The target is the bacterial ribosomal RNA large subunit methyltransferase H: MKIKIIALGKIKEKFLKEGIDEFMKRLTSYASLEIIELPAIEIKDENLTAKTLDLEGEKILSHIKPQSFVITMEIKGKMFSSEEFAEKIEELTNDGVSEIIFVIGSSCGISPIVSNRANLKMSMSKMTFLHQFARLILVEQIYRAFKIIKNETYHK

The starting binder is a 73-residue minibinder: GLSGRAREIFRESFEEAESYLKHRIEEIIEELERILEAEEFDEEEFNDALRDLDILSRVLRGLRKKYRRIMSQ

In silico complex, binder last:
């Protein structure tokens, strides 16, 4: 199982970058995981918002294969418990999915063309000013999910 | 608002992040207790949970430090 995280923008906080790196290191024993960090396109004018989001979306989609299972992190997505999330990953593995791609948007959200491509839309919270924290949460939750799947005592 | 709107949004976002981290840390502490109470002690499992706890604790401390710095301007 391959896992990719496509994220827009840089992690600026050292404590977040270090936390992400540590959980990524721990994940190497469970899965092939890669973070693809793309530059966020600055929106200078509200009249250009839709066009700018489309350009961001096209860049994101260029990293997505037709057969990949795409999960977008959206405020209006479905909330999952850690157990439900682990069950979903295991289900996708058993169904023969070879690659899961998570997409984390910028503070401006996710382009409609990316949202429309998603096979599943998930929610974590409304942490728009702390969007970099969302990347840490996602990496930690993926790590936790693999520990649950491998029957480790990290959960329960 | 005129002067406080960005601070209030930041405060709300911080409180949500802090709550998540505190909850996760509490869950790991409970996991550590269960490992200690098991019929056989699994040292690898215990050390793994300790490392997870250390990572999240450092993130929480960093988050709190940033919050204090921003709110003290």
């Amino acid at each position: 199982m391959k896992i990719k995280i496509i994220a827009l923008g840089k992690i600026k906080e050292k404590f977040l970058k270090e936390g992400i790196d540590e959980f990524m290191k721990r994940l190497t024993s469970y899965a092939s995981l890669e973070i693809i960090e793309l530059p966020a396109i600055e929106i200078k004018d509200e009249n250009l918002t839709a066009k700018t989001l489309d350009l961001e979306g096209e860049k994101i989609l260029s990293h997505i294969k037709p057969q990949s299972f795409v999960i977008t992190m959206e405020i209006k997505g479905k909330m999952f418990s850690s157990e439900e999330f682990a069950e979903k990953i295991e289900e996708l593995t058993n169904d023969g999915v070879s690659e899961i791609i998570f997409v984390i948007g910028s503070s401006c959200g996710i382009s409609p063309i990316v949202s429309n491509r998603a096979n599943l839309k998930m929610s974590m919270s409304k942490m728009t000013f702390l969007h970099q924290f969302a990347r840490l949460i996602l990496v930690e939750q993926i790590y936790r999910a693999f520990k649950i799947i491998k029957n480790e005592t990290y959960h329960k | 608002g005129l002067s406080g709107r960005a601070r209030e949004i930041f405060r709300e976002s911080f409180e949500e992040a802090e709550s998540y981290l505190k909850h996760r840390i509490e869950e790991i502490i409970e996991e550590l207790e269960r490992i200690l109470e098991a019929e056989e002690f699994d040292e690898e499992e215990f050390n793994d949970a300790l490392r997870d706890l250390d990572i999240l604790s450092r993130v929480l401390r960093g988050l709190r430090k940033k919050y204090r710095r921003i709110m003290s301007q």

The site is mostly helical. A hydrophobic patch, including the target's Phe15, Phe23, Leu130, Phe133 and Ile137, is flanked by charged residues such as Glu13, Arg26, Glu140, Arg144 and Lys147, and the binder lays two helices across it. All structures and binding outcomes here are computed, not measured. Each variant is built on and compared with the reference, the best design so far.

## Variant 1: Glu45

The variant with aspartate in place of Glu45 is predicted to bind about as well as the reference. On the binder's second helix, glutamate hydrogen-bonds to the target's Thr153, whereas the shorter aspartate makes no steady contact. That bond appears dispensable, and the reference stays.

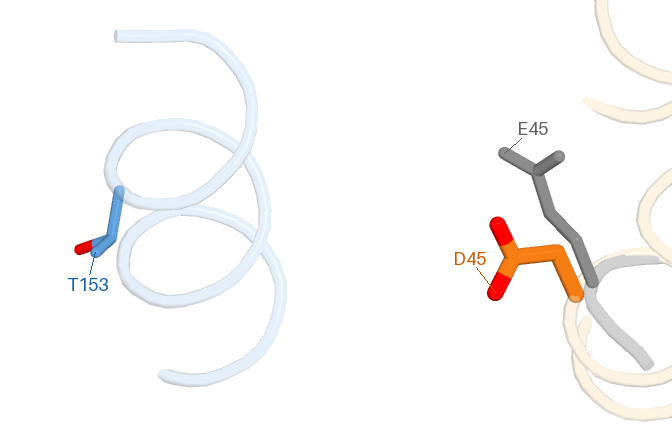
Aspartate in place of Glu45 near Thr153, with the old side chain gray, the new one orange and the target's residues blue. Dashes in these pictures mark polar contacts in a single prediction; the discussion ignores those that don't recur across predictions.

## Variant 2: Glu31

The binder bearing valine in place of Glu31 underperforms the reference in the prediction. This first-helix glutamate only grazes the target's Thr153, and valine has no lasting contact. So small a change explains little, though valine also removes a charge and is less suited to a helix. Glu31 stays.

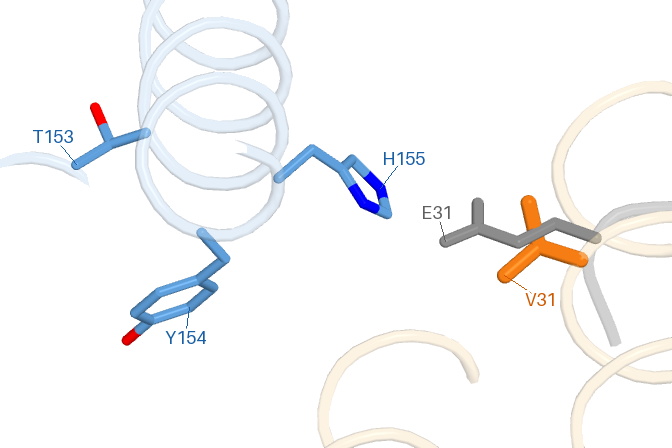
Valine in place of Glu31, with the target's Thr153, Tyr154 and His155.

## Variant 3: Val59

With tyrosine in place of Val59, predicted binding weakens sharply. Both side chains pack from the second helix against the target's Phe15 and Leu136, but the binder's Ala17 and Tyr20 now lose their packing on the target's Phe133. A large ring probably crowds a space that suits valine, which is retained.

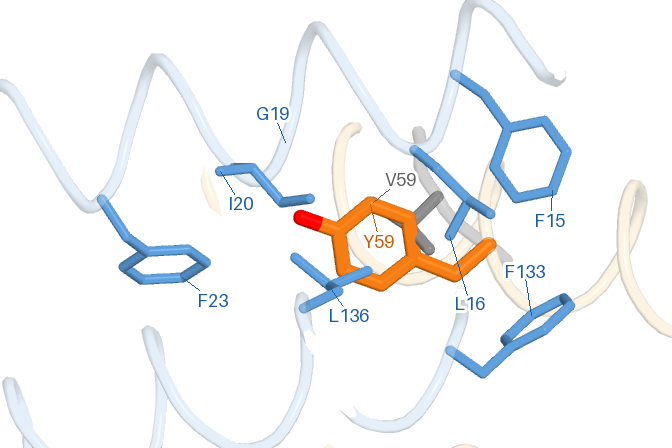
Tyrosine in place of Val59, among target residues including Phe15, Phe23, Phe133 and Leu136.

## Variant 4: Glu31

With methionine introduced in place of Glu31, the predicted affinity falls. Methionine packs on the target's Thr153 and Tyr154, more contact than glutamate makes, while the binder's Asp52 loses its salt bridge to the target's Lys147. Added contact need not mean a better interface, and the mutation is dropped.

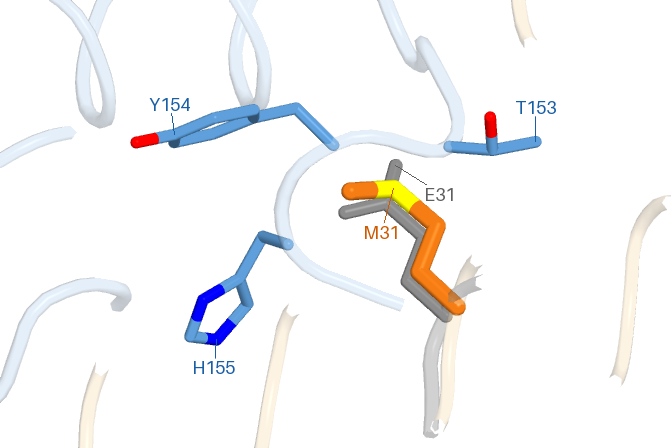
Methionine in place of Glu31, beside the target's Thr153, Tyr154 and His155.

## Variant 5: Tyr20

The variant with lysine in place of Tyr20 behaves as a severely compromised binder in the model. From the first helix, tyrosine packs on the target's Phe133 and Ile137 and hydrogen-bonds to Glu140 and Gln141, serving nonpolar and polar partners at once. Lysine holds none of these contacts, which likely explains the loss. Tyr20 stays.

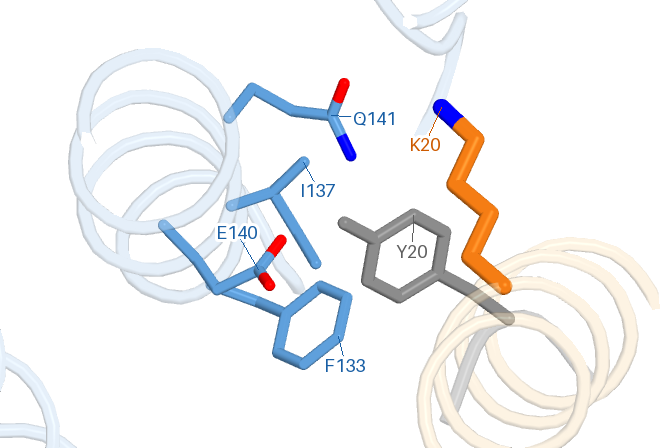
Lysine in place of Tyr20, with the target's Phe133, Ile137, Glu140 and Gln141.

## Variant 6: Glu31

The binder bearing tryptophan in place of Glu31 is predicted to underperform the reference. The ring packs on the target's Lys147, while the binder's Glu16 loses its hold on the target's Ser125. Small, flexible and bulky hydrophobic replacements all fare worse here, so the common cause may be the loss of a negative charge near the target's basic residues. Glutamate remains.

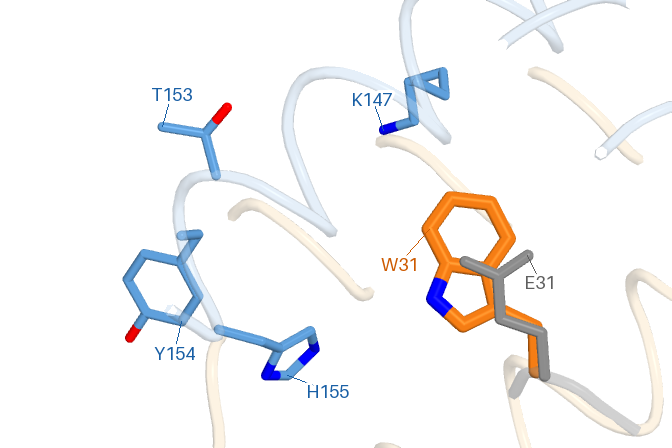
Tryptophan in place of Glu31, with the target's Lys147, Thr153, Tyr154 and His155.

## Variant 7: Lys66

With phenylalanine in place of Lys66, predicted binding improves. Late in the second helix, lysine packs on the target's Glu13 and Phe15 and forms a salt bridge with Glu13. Phenylalanine keeps the packing, and the binder's Arg69 takes over the bridge. The gain plausibly comes from giving Phe15 an aromatic neighbor while Glu13 still has a charged partner. This variant becomes the reference.

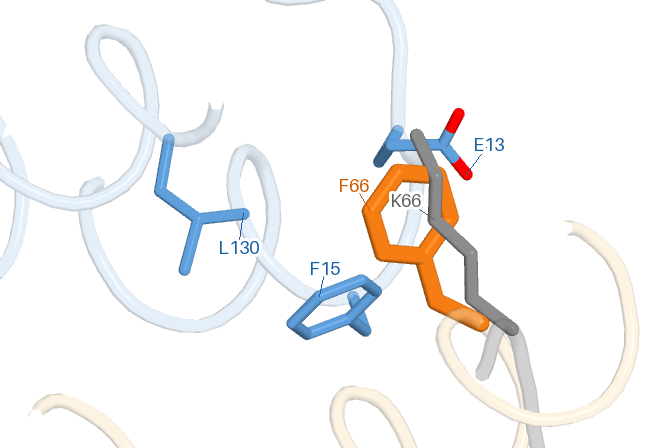
Phenylalanine in place of Lys66, with the target's Glu13, Phe15 and Leu130.

## Variant 8: Arg69

With phenylalanine introduced in place of Arg69, the computed affinity drops. The salt bridge to the target's Glu13 disappears, and the ring finds no steady partner. The same residue type that helps one helical turn earlier seems of little use facing only a carboxylate. Arg69 is kept.

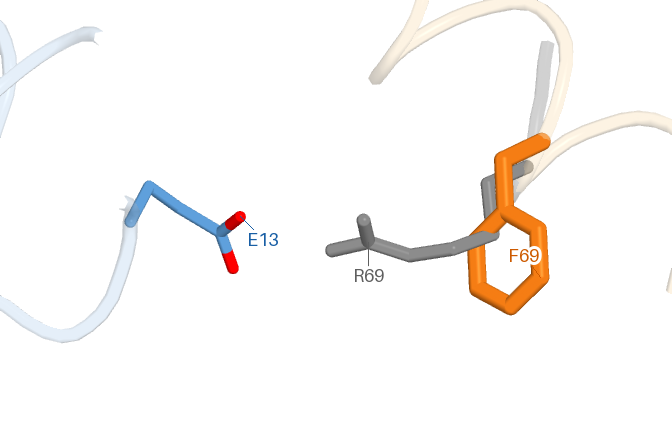
Phenylalanine in place of Arg69, near the target's Glu13.

## Variant 9: Ile70

The variant with valine in place of Ile70 is modelled as equivalent to the reference. Neither residue, near the end of the second helix, makes steady contact with the target, so trimming a carbon would be expected to matter little. The reference is unchanged.

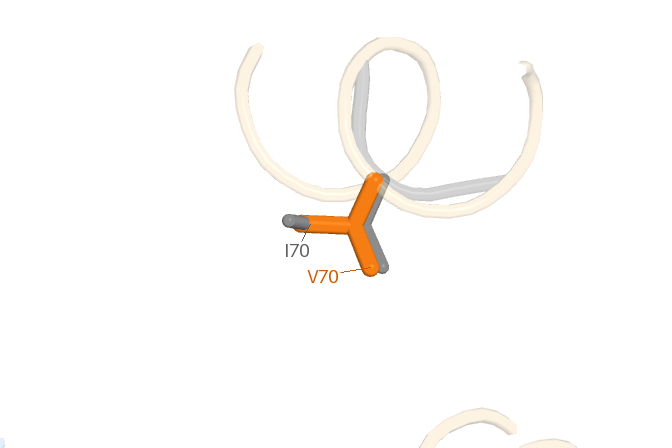
Valine in place of Ile70, with no target residue close enough to be drawn.

## Variant 10: Val59

The binder bearing phenylalanine in place of Val59 falls short of the reference in predicted binding. The ring touches the target's Glu18, Gly19, Phe23 and Leu136 but gives up valine's contact with Phe15. Elsewhere, the binder's Glu27 loses its salt bridge to the target's Arg144. As with tyrosine, the ring is probably too bulky, and valine stays.

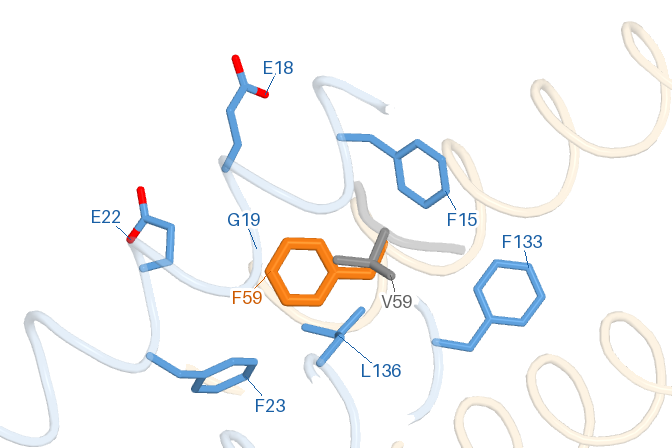
Phenylalanine in place of Val59, among target residues including Phe15, Glu18, Gly19, Phe23 and Leu136.

## Variant 11: Glu27

With aspartate in place of Glu27, predicted binding holds steady. Either acid reaches from the first helix to form a salt bridge with the target's Arg144, so the exact length seems unimportant. The reference keeps glutamate.

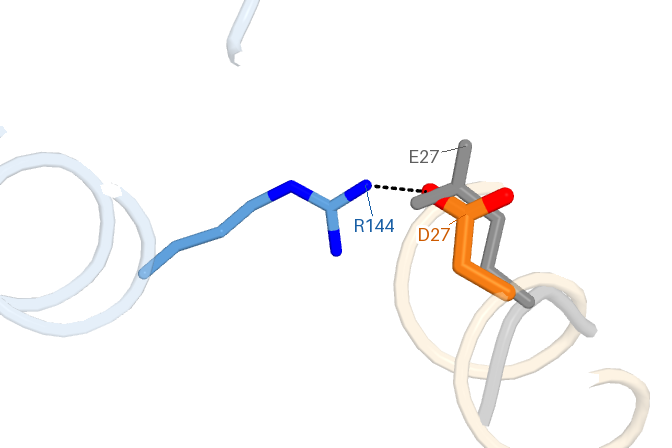
Aspartate in place of Glu27, beside the target's Arg144.

## Variant 12: Glu16

With aspartate introduced in place of Glu16, the predicted affinity is essentially unchanged. In the current reference, this first-helix glutamate only brushes the target's loop at Ser125 and Lys126. Aspartate hydrogen-bonds to Ser125 and packs on Phe129, but these contacts may merely offset the cost of drawing a charge away from water. The mutation is not carried forward.

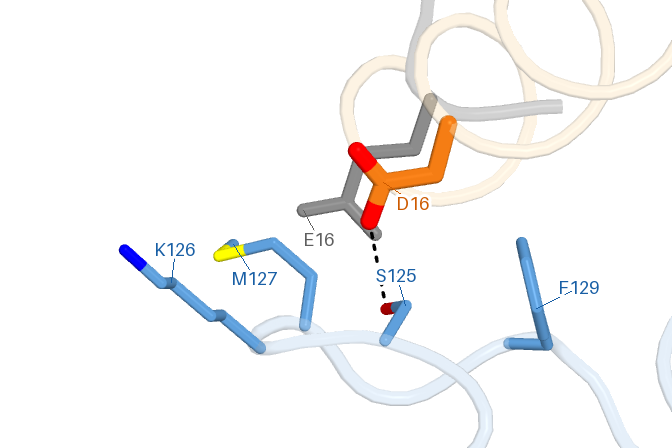
Aspartate in place of Glu16, with the target's Ser125, Lys126, Met127 and Phe129.

## Variant 13: Gly62

The variant with phenylalanine in place of Gly62 is predicted to be a far weaker binder. This second-helix glycine lies just within reach of the target's Phe15. The ring packs on Glu13, Phe15 and Phe133, but the whole binder shifts: its Arg24 stops packing on the target's Glu140, and its Asp52 loses the target's Tyr143. Glycine apparently lets the helix sit close, and it is retained.

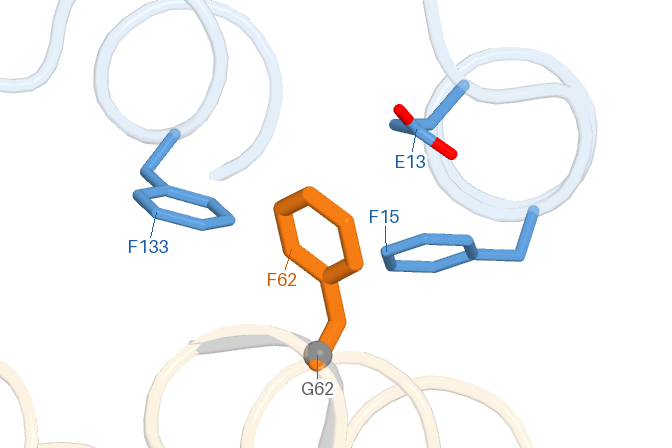
Phenylalanine in place of Gly62, with the old binder laid onto the new pose and the target's Glu13, Phe15 and Phe133.

## Variant 14: Tyr20

The binder bearing arginine in place of Tyr20 performs like the reference in the model. Arginine loses tyrosine's contacts with the target's Glu140 and Gln141, but still packs on Ile137 and adds a hydrogen bond to the backbone of Met124. Lysine, tested on the earlier reference, manages neither, which suggests that packing with a polar anchor matters more than charge. Tyr20 stays.

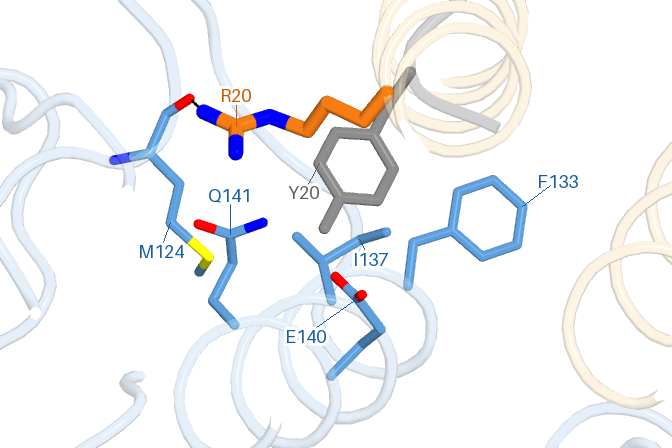
Arginine in place of Tyr20, with target residues including Met124, Ile137, Glu140 and Gln141.

## Variant 15: Glu16

With leucine in place of Glu16, modelled binding strengthens. Where glutamate skims the target's loop, leucine packs on Ser125, Met127 and Phe129. The binder's Ser13 also gains a hydrogen bond to the target's Leu130 backbone, and its Arg58 a salt bridge to the target's Glu22. Aspartate reaches Phe129 and brings the same Ser13 bond without benefit, so hydrophobic packing is the likelier cause. This variant becomes the reference.

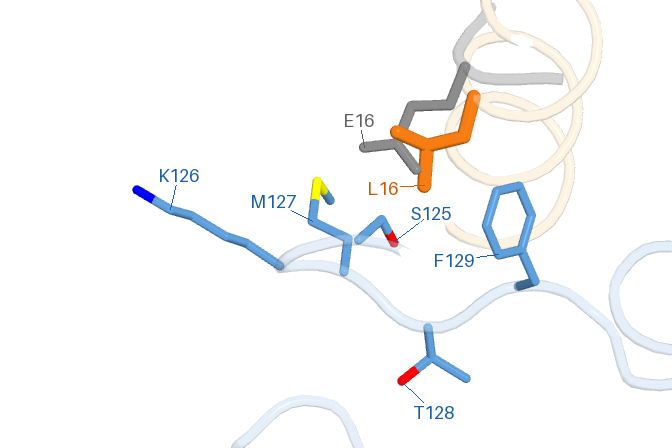
Leucine in place of Glu16, against the target's loop from Ser125 to Phe129.

## Variant 16: Ser13

With isoleucine introduced in place of Ser13, the predicted affinity falls. This first-helix serine nestles against the target's Phe129, Leu130 and Phe133 and hydrogen-bonds to the Leu130 backbone. Isoleucine keeps only the packing on Leu130, and the binder's Phe10, Leu63 and Phe66 lose contacts with the same patch. A larger, branched side chain probably wedges the surfaces apart. Serine stays.

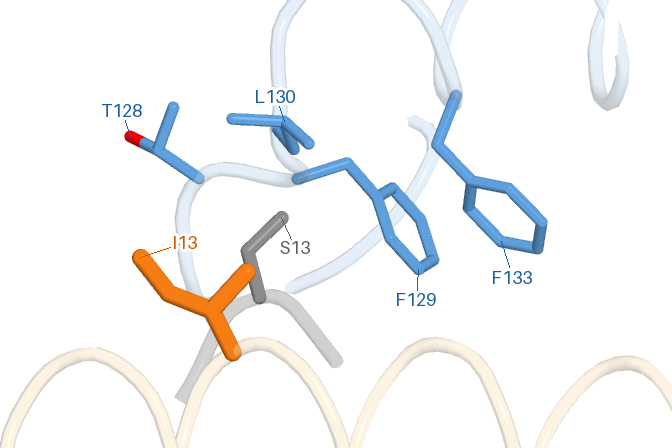
Isoleucine in place of Ser13, with the target's Thr128, Phe129, Leu130 and Phe133.

## The resulting design

The best design overall is variant 15, with phenylalanine in place of Lys66 and leucine in place of Glu16. It is predicted to bind far better than the start, with a confidently modelled interface.

Its sequence is: GLSGRAREIFRESFELAESYLKHRIEEIIEELERILEAEEFDEEEFNDALRDLDILSRVLRGLRKFYRRIMSQ

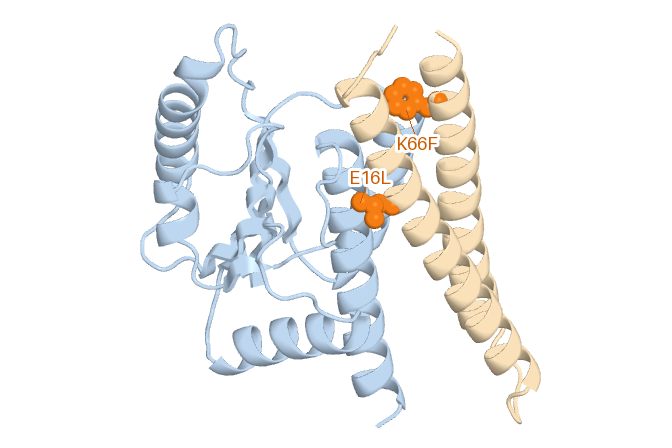
The whole final complex, with the target pale blue, the binder pale orange and the side chains that differ from the start as orange spheres.

## What this target wants

The predictions favor hydrophobic side chains at two binder positions: leucine at 16, against the target's Met127 and Phe129, and phenylalanine at 66, against its Phe15 and Phe133. Position 20 does best with a residue that both packs on the target's Ile137 and makes a hydrogen bond, as tyrosine and arginine do and lysine does not.

Around this core, the predictions favor keeping arginine at binder position 69 for the target's Glu13, and glutamate at 31 over hydrophobic replacements. Either acid serves at 27 or 45. The binder's Arg24, Asp48 and Asp52 supply further salt bridges, and its Phe10, Ile55, Leu56 and Leu63 further packing, though none of these is mutated here.

The main thing to avoid is bulk where the binder already sits close. The predictions favor its small Ser13, Val59 and Gly62 over every larger replacement tried, even when the larger residue touches more of the target.